Reshaping a helical minibinder for a bacterial polyhydroxyalkanoic acid system protein

The target is a small bacterial protein, or possibly one domain of it, annotated as a polyhydroxyalkanoic acid system protein. Its binding site is a long hydrophobic groove, with beta strands for a floor, helices for walls and charged residues along the rim.

Target sequence: MPSVNVVVDHSLNRDDAKERIKKLFDKLKEDFQDKISDVNEIWNENHSDFSFKIMGLLMKGRLSVSSSDVRLDGQIPFTALPFKKLIENTIRKEAINLLSE

Starting binder: LTEEQLDRALARLDENAENVMEEFERIMEELEEEEEEEEEEGEGGEIVILAYYILKAFSYAFLIALAIASQ

Here is the predicted structure of the unmutated complex.
């Protein structure tokens, strides 16, 4: 199954953020009400495994947070494979912009 | 990073959504040109919409994780 993989470096301290992650996934559900469903997330010490459905297709991913970077490894359907690089580059660009503010 | 910075980043993503969607459409047009032309009414528009929501969902997830890591 094809994937998107994004890594962005950071130099900030990591805090326990389990409740904040849950709140932010709830915000994701609010913003995408009609197009995304079955949002689930499970937080472990250094990563969050999540899944959701878009247009009936189940997608899974992992967010990994370390002391020096944040990593996204997401699964996409094969029909989305041609868009992999654009998706990865856009996510990376937005993350870099956020960190530079 | 603050929640305000995250909210601005998410709003910026929404503002750029139409531009990114145009790029997805361009990619689909290139793929259709490379395939042999058997024009049937296709599902190309749904694939572009799918890619758009994949981008937004993963972008939200990643930016949220980054904001949390930066606390």
């Amino acid at each position: 199954m094809p994937s998107v993989n994004v890594v962005v470096d950071h130099s900030l301290n990591r805090d326990d953020a389990k409740e904040r992650i849950k709140k932010l996934f709830d915000k994701l559900k609010e913003d995408f009400q009609d197009k995304i469903s079955d949002v689930n997330e499970i937080w472990n010490e250094n990563h969050s495994d999540f899944s959701f459905k878009i247009m009936g297709l189940l997608m899974k991913g992992r967010l990994s947070v370390s002391s020096s970077d944040v990593r996204l490894d997401g699964q996409i359907p094969f029909t989305a494979l041609p868009f992999k690089k654009l998706i990865e580059n856009t996510i990376r660009k937005e993350a870099i912009n956020l960190l530079s503010e | 990073l603050t929640e305000e910075q995250l909210d601005r980043a998410l709003a910026r993503l929404d503002e750029n959504a139409e531009n990114v969607m145009e790029e997805f459409e361009r990619i689909m047009e290139e793929l259709e040109e490379e395939e042999e032309e058997e024009e049937e009414e296709g599902e190309g528009g749904e694939i572009v919409i799918l890619a758009y929501y994949i981008l937004k969902a993963f972008s939200y997830a990643f930016l949220i994780a980054l904001a949390i890591a930066s606390q």

The binder has 71 residues and two helices. The second lies in the groove, while the first runs alongside and touches the rim. All structures and changes in binding described here are computed, and none has been measured. Each round makes substitutions in the binder and compares the result with the parent sequence, meaning the best design up to that point.

What happens with Leu55Ala, in the binder's second helix? Prediction: the modelled interface deteriorates. Leucine rests against Ile87 and Thr90 on one of the target's helices. Alanine still reaches both, but its lone methyl group probably fills the space less well. Farther along, binder Leu63 loses touch with target Glu94 and Ala95, and new contacts at the binder's N-terminus do not make up the difference.

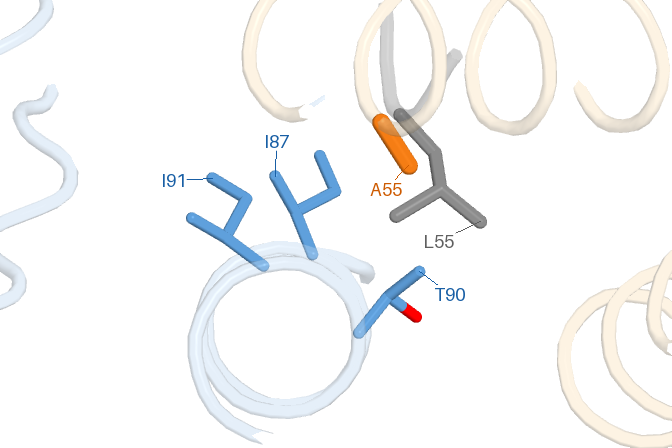
Leu55Ala beside target Ile87, Thr90 and Ile91, with the old side chain in gray, the new one in orange and target residues in blue. Each close-up shows one of several predicted models, with close polar atoms joined by dashes; a bond that most other predictions lack is treated as absent in the text.

How does the first helix take Arg8Tyr + Leu10Asp + Leu13Thr? Prediction: the interface deteriorates sharply, with no reliable placement of the binder. In the parent sequence, Arg8 forms a salt bridge with target Glu101, while Leu10 and Leu13 only graze target Lys27 and Glu94. Tyrosine cannot supply that positive charge, and aspartate and threonine favor helices less than leucine does. Either effect could matter, and the blame cannot be divided.

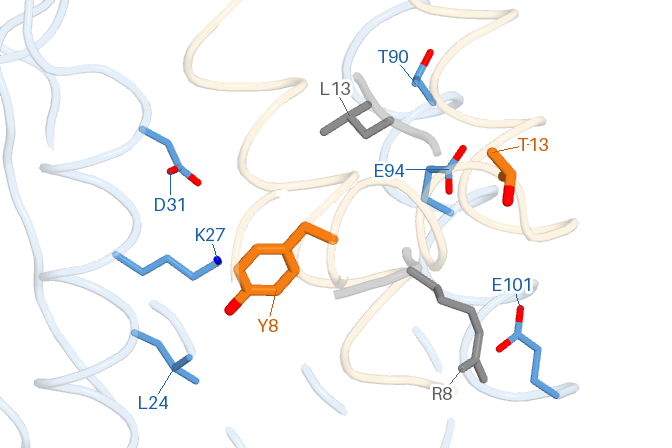
Arg8Tyr and Leu13Thr laid onto the parent's pose, near target Lys27, Thr90, Glu94 and Glu101.

What about Leu10Tyr + Phe58Gln + Leu66Ile? Prediction: a large deterioration, leaving the bound position uncertain. Binder Leu10 is peripheral, but Phe58 sits on the groove floor among target Val4, Phe50, Phe52, Leu72 and Gly74, and Leu66 meets target Val70, Ala95 and Leu99. Burying a polar amide in place of an aromatic ring is a plausible cause, although Phe58Gln is not tested alone.

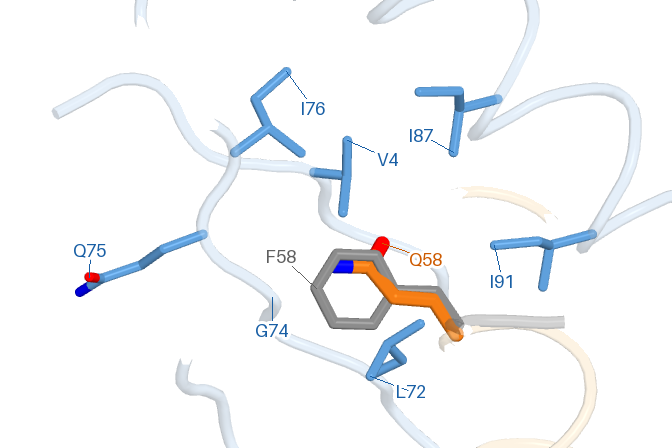
Phe58Gln among target residues including Val4, Leu72, Gly74 and Ile76.

Does Leu31Val, late in the first helix, make a difference? Prediction: the modelled interface stays essentially the same. Leucine touches target Pro82, and so does the shorter valine. This contact at the edge of the site seems content with either hydrophobic side chain. The parent sequence keeps its leucine.

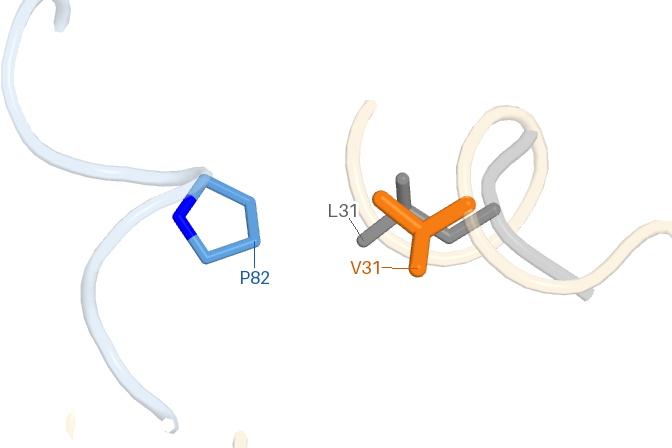
Leu31Val next to target Pro82.

What does Leu55Gly do? Prediction: the interface deteriorates severely, and the binder no longer settles into a dependable pose. Glycine has no side chain to lay against target Ile87 and Thr90, and it makes a helix more flexible. Lost packing and a less stable second helix could together explain why it fares worse than alanine.

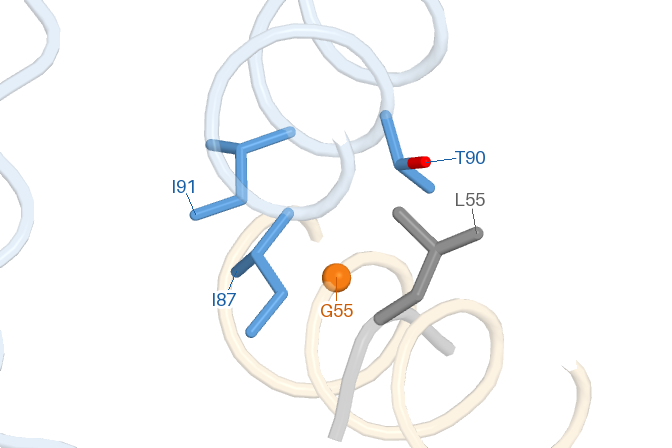
Leu55Gly facing target Ile87, Thr90 and Ile91.

And Leu55Phe, a larger residue in the same place? Prediction: here the modelled interface deteriorates. The ring keeps the contacts with target Ile87 and Thr90 and adds Ile91, while binder Ala61 gains contacts on the groove floor. However, binder Asp7 loses its salt bridge to target Lys27, and binder Asp14 comes close to the like-charged target Asp31. The ring may be nudging the binder out of position. With smaller and larger residues both doing worse, leucine looks well matched to this space.

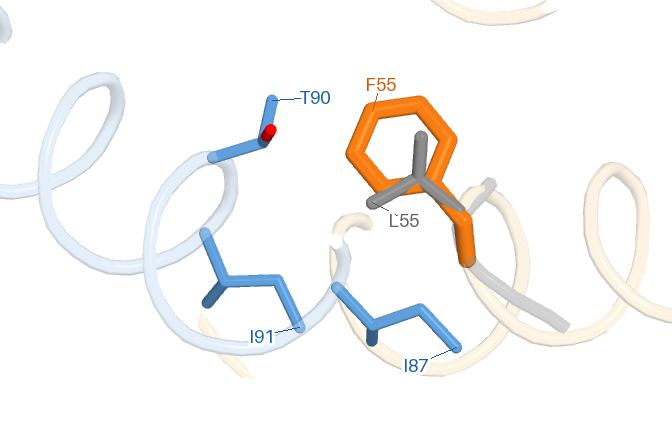
Phenylalanine in place of binder Leu55, beside target Ile87, Thr90 and Ile91.

How does Ile64Tyr fare, farther along the second helix? Prediction: the modelled interface improves. Isoleucine touches target Leu24, and tyrosine keeps that contact while extending to Lys23. Tyrosine probably suits this border between groove and solvent because its ring can lie against leucine and the hydrocarbon part of lysine while its hydroxyl tolerates water. Binder Glu3 also gains a salt bridge to target Lys23, as the one between binder Asp7 and target Lys27 disappears. This variant becomes the parent sequence.

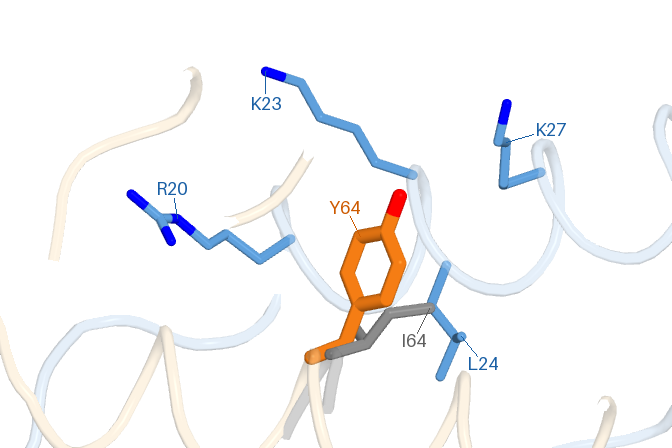
Ile64Tyr alongside target Arg20, Lys23, Leu24 and Lys27.

What is the effect of Glu40Ala, in the loop joining the binder's helices? Prediction: no appreciable change. Neither glutamate nor alanine has any lasting contact with the target, which probably explains why removing this charge matters so little. The substitution is not kept.

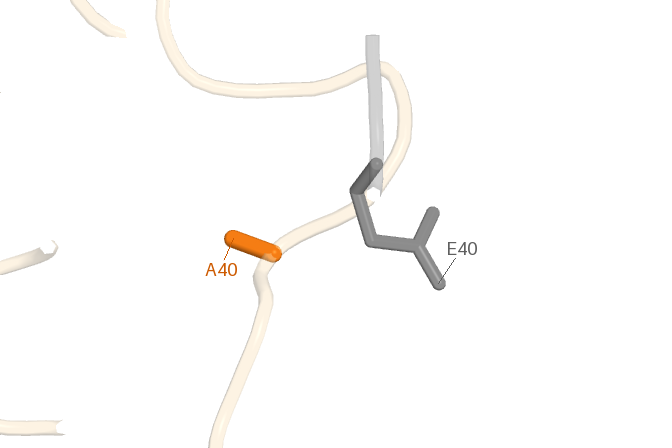
Glu40Ala, with the old binder laid onto the new pose and no target residue near enough to draw.

What comes of Phe24Met + Ala61Met + Ile68Ala? Prediction: the interface improves in the model. The biggest contact change is at binder position 61, where alanine touches only target Leu63 and methionine spreads across target Leu24, Phe25, Phe50 and Phe52. A long, flexible, nonpolar side chain seems well suited to that aromatic hollow.

The other substitutions give up some contact. Binder Met24 holds target Phe83 and Leu86 but releases Ile87, and binder Ala68 holds target Ala17 and Arg20 but releases Ile21. Meanwhile, binder Phe58 picks up target Met59 and Ile76. Better filling at position 61 is an appealing explanation, but the gain belongs to the combination, and all three enter the parent sequence.

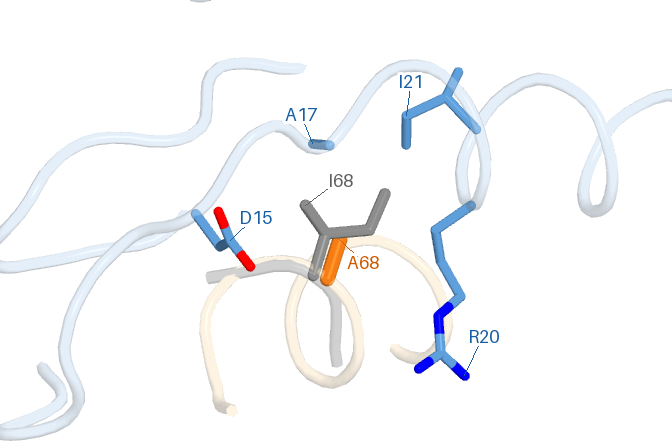
Ile68Ala near target Asp15, Ala17, Arg20 and Ile21.

Next, what of Leu66Pro near the end of the second helix? Prediction: the modelled interface deteriorates. Of leucine's partners on the target, Val70, Ala95 and Leu99, proline retains only Leu99. Binder Ala69 also comes away from target His10. Proline is short and lacks the backbone NH used in helical hydrogen bonding, so it probably both underfills the pocket and disturbs the helix end.

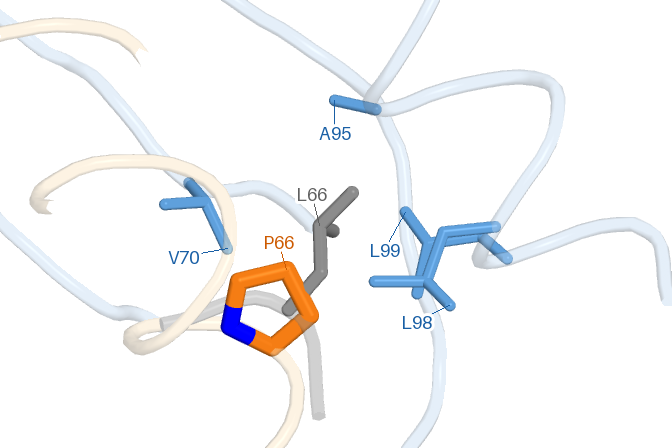
Leu66Pro beside target Val70, Ala95, Leu98 and Leu99.

What follows from Arg12Gln in the first helix? Prediction: the interface comes out about level with the parent's. Arginine forms salt bridges with target Glu94 and Glu101, whereas glutamine makes no persistent contact. Elsewhere, binder Ser59 gains a hydrogen bond to target Glu94 and the second helix adds a little packing. Those gains may compensate, or the salt bridges may be worth little, as is common where water competes for the charges. Arg12 stays.

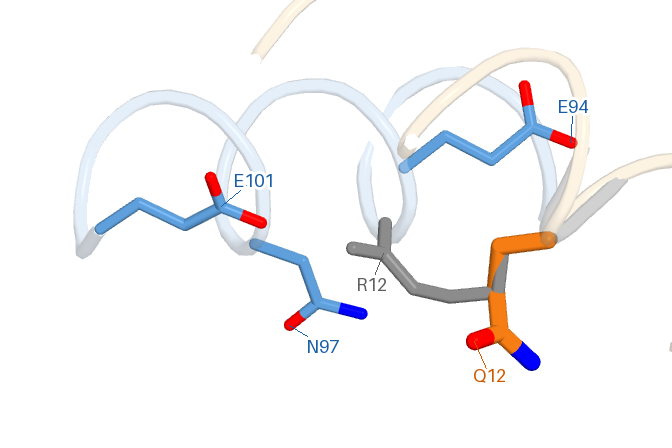
Arg12Gln near target Glu94, Asn97 and Glu101.

Where does Tyr53Gly + Ile54Val + Leu66Glu lead? Prediction: to a large deterioration of the modelled interface. Binder Tyr53 lies against target Phe32, Lys35 and Ile54, a patch that glycine hardly reaches. Valine at binder position 54 keeps target Met59 and trades Pro77 for Ile87. Glu66 retains target Val70 but loses Ala95 and Leu99, and binder Ala57 and Tyr60 both leave target Phe32. Removing an aromatic ring and placing a charge in a hydrophobic pocket are both likely costs, though their shares are unknown.

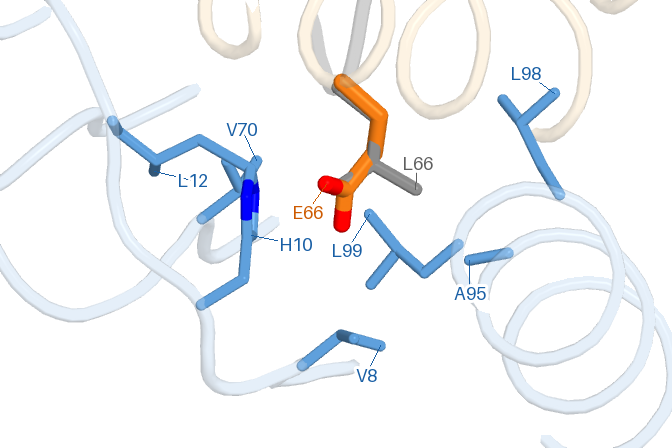
Leu66Glu among target residues including Val8, Val70, Ala95 and Leu99.

How about Arg12His? Prediction: the modelled interface neither improves nor deteriorates noticeably. A hydrogen bond from histidine to target Glu94 replaces arginine's salt bridges to Glu94 and Glu101. Together with the glutamine result, this suggests that the position needs no positive charge. The parent sequence is unchanged.

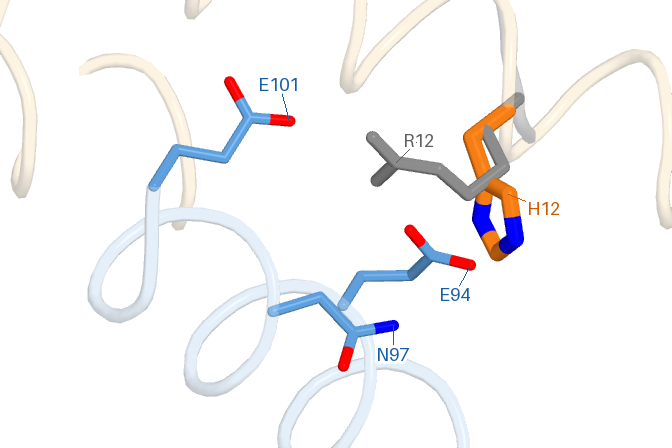
Arg12His with target Glu94, Asn97 and Glu101.

What does the model make of Ala9Tyr + Lys56Phe + Leu66Asn? Prediction: the interface deteriorates greatly, and no trustworthy pose emerges. In the parent, Ala9 just brushes target Glu94 and Leu98, Lys56 leans on target Phe32, and Leu66 occupies its pocket by target Val70, Ala95 and Leu99. The new rings might crowd their neighbors, and asparagine is a poor chemical match for that pocket. Every variant replacing Leu66 has lost ground, but only proline isolates the position.

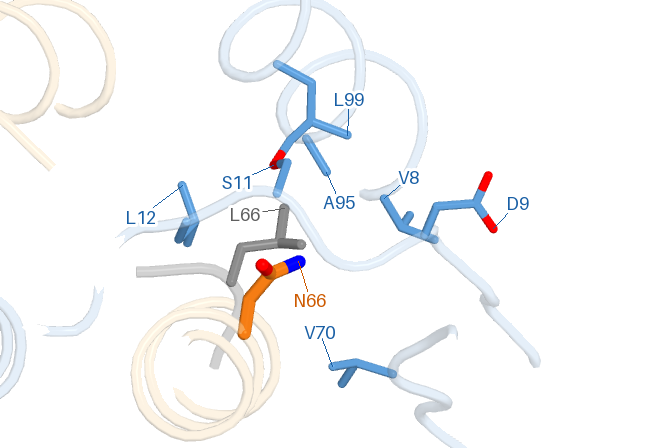
Leu66Asn surrounded by target residues including Val8, Leu12, Val70, Ala95 and Leu99.

What results from Leu50Val + Ile54Val + Ala69Thr? Prediction: the interface is much as before. Binder Val50 keeps target Met55 and Leu57 but loses Ile54, and binder Val54 keeps target Met59 but loses Pro77. In the binder's tail, Thr69 adds target Leu12 to alanine's contact with His10, while the following residues lose their contacts with target Leu12 and Asp15. Gains and losses may cancel, or each may be minor. None of these substitutions is carried forward.

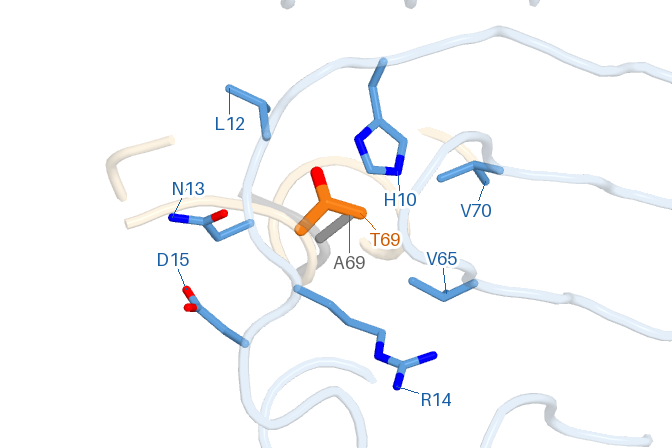
Ala69Thr by target residues including His10, Leu12, Arg14 and Val70.

What does Ala69Leu do on its own? Prediction: the modelled interface improves. Where alanine touches only target His10, leucine also reaches Leu12 and Arg14 in the same loop. Binder Ser70 exchanges its packing on target Leu12 for a hydrogen bond to Asp15. The longer nonpolar side chain probably seats the tail more snugly, enough to outweigh lost contacts from binder Glu3 to target Lys23 and from binder Phe58 to target Met59. Leu69 joins the parent sequence.

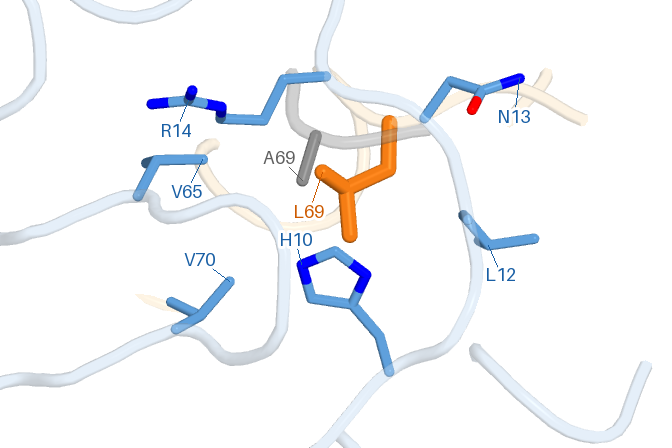
Ala69Leu near target residues including His10, Leu12, Arg14 and Val65.

How does Asn16Ser play out in the first helix? Prediction: the interface deteriorates. Asparagine only skims target Glu94 in this parent, while serine forms a hydrogen bond to it. Some packing appears elsewhere, but binder Met24, Ile27 and Ile49 lose target Leu86, Pro82 and Met55, respectively. The local contacts do not explain the result, though a small shift of the helices might.

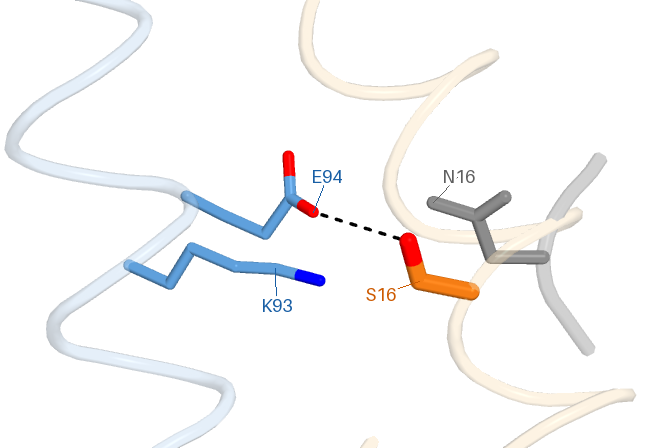
Asn16Ser next to target Lys93 and Glu94.

What happens with Ala51Gly in the second helix? Prediction: the modelled interface holds roughly steady. Alanine sits against target Phe83, whereas glycine makes only glancing contact with Phe83 and Ile87. Binder Phe58 regains target Met59. Other binder residues also cover Phe83, which may make this methyl group dispensable. The parent sequence retains alanine.

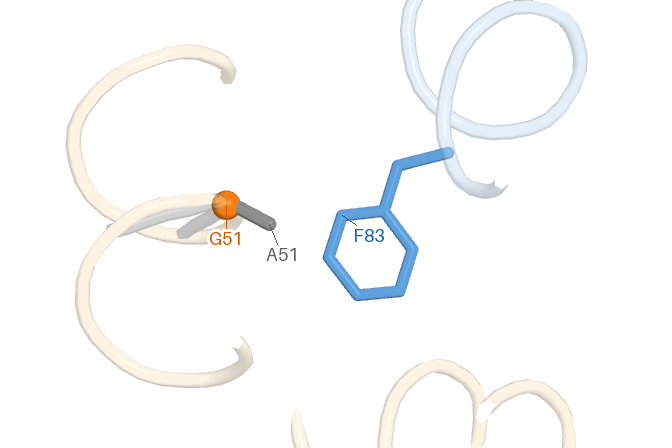
Ala51Gly opposite target Phe83.

The best design overall carries Phe24Met + Ala61Met + Ile64Tyr + Ile68Ala + Ala69Leu. Its modelled interface is confidently predicted and greatly improved over the start.

Final binder: LTEEQLDRALARLDENAENVMEEMERIMEELEEEEEEEEEEGEGGEIVILAYYILKAFSYMFLYALAALSQ

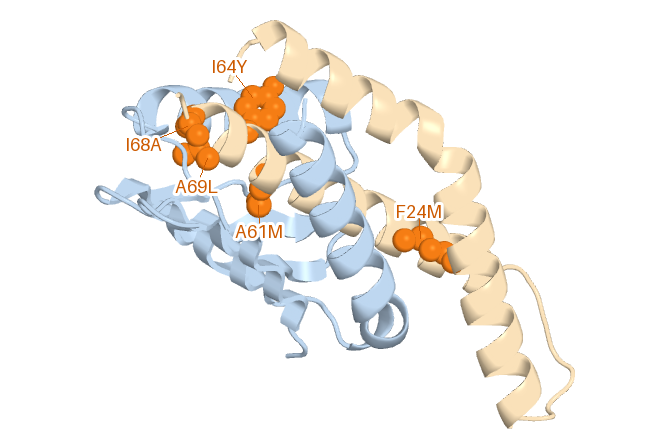
The final complex, with the target in pale blue, the binder in pale orange and side chains that differ from the start as orange spheres.

For this target, the predictions favor a helix that fills the groove with well-fitted hydrophobic side chains. Binder Phe58 and Phe62 cover the strand floor, although neither is tested alone, and Met61, introduced as part of a combination, fills the hollow by target Phe25, Phe50 and Phe52. Substitutions made singly support leucine at binder position 55 against target Ile87 and Thr90, tyrosine at 64 beside target Lys23 and Leu24, and leucine at 69 against the loop from target His10 to Arg14. Binder Leu66 and the rings of Tyr53 and Tyr60, near target Phe32, also look worth preserving.

The predictions are more tolerant at binder positions 12, 31, 40 and 51, and an extra hydrogen bond or salt bridge on the rim is no guarantee of improvement. They disfavor shrinking or enlarging Leu55, serine at 16 and proline at 66, and they cast doubt on polar residues at the buried positions 58 and 66.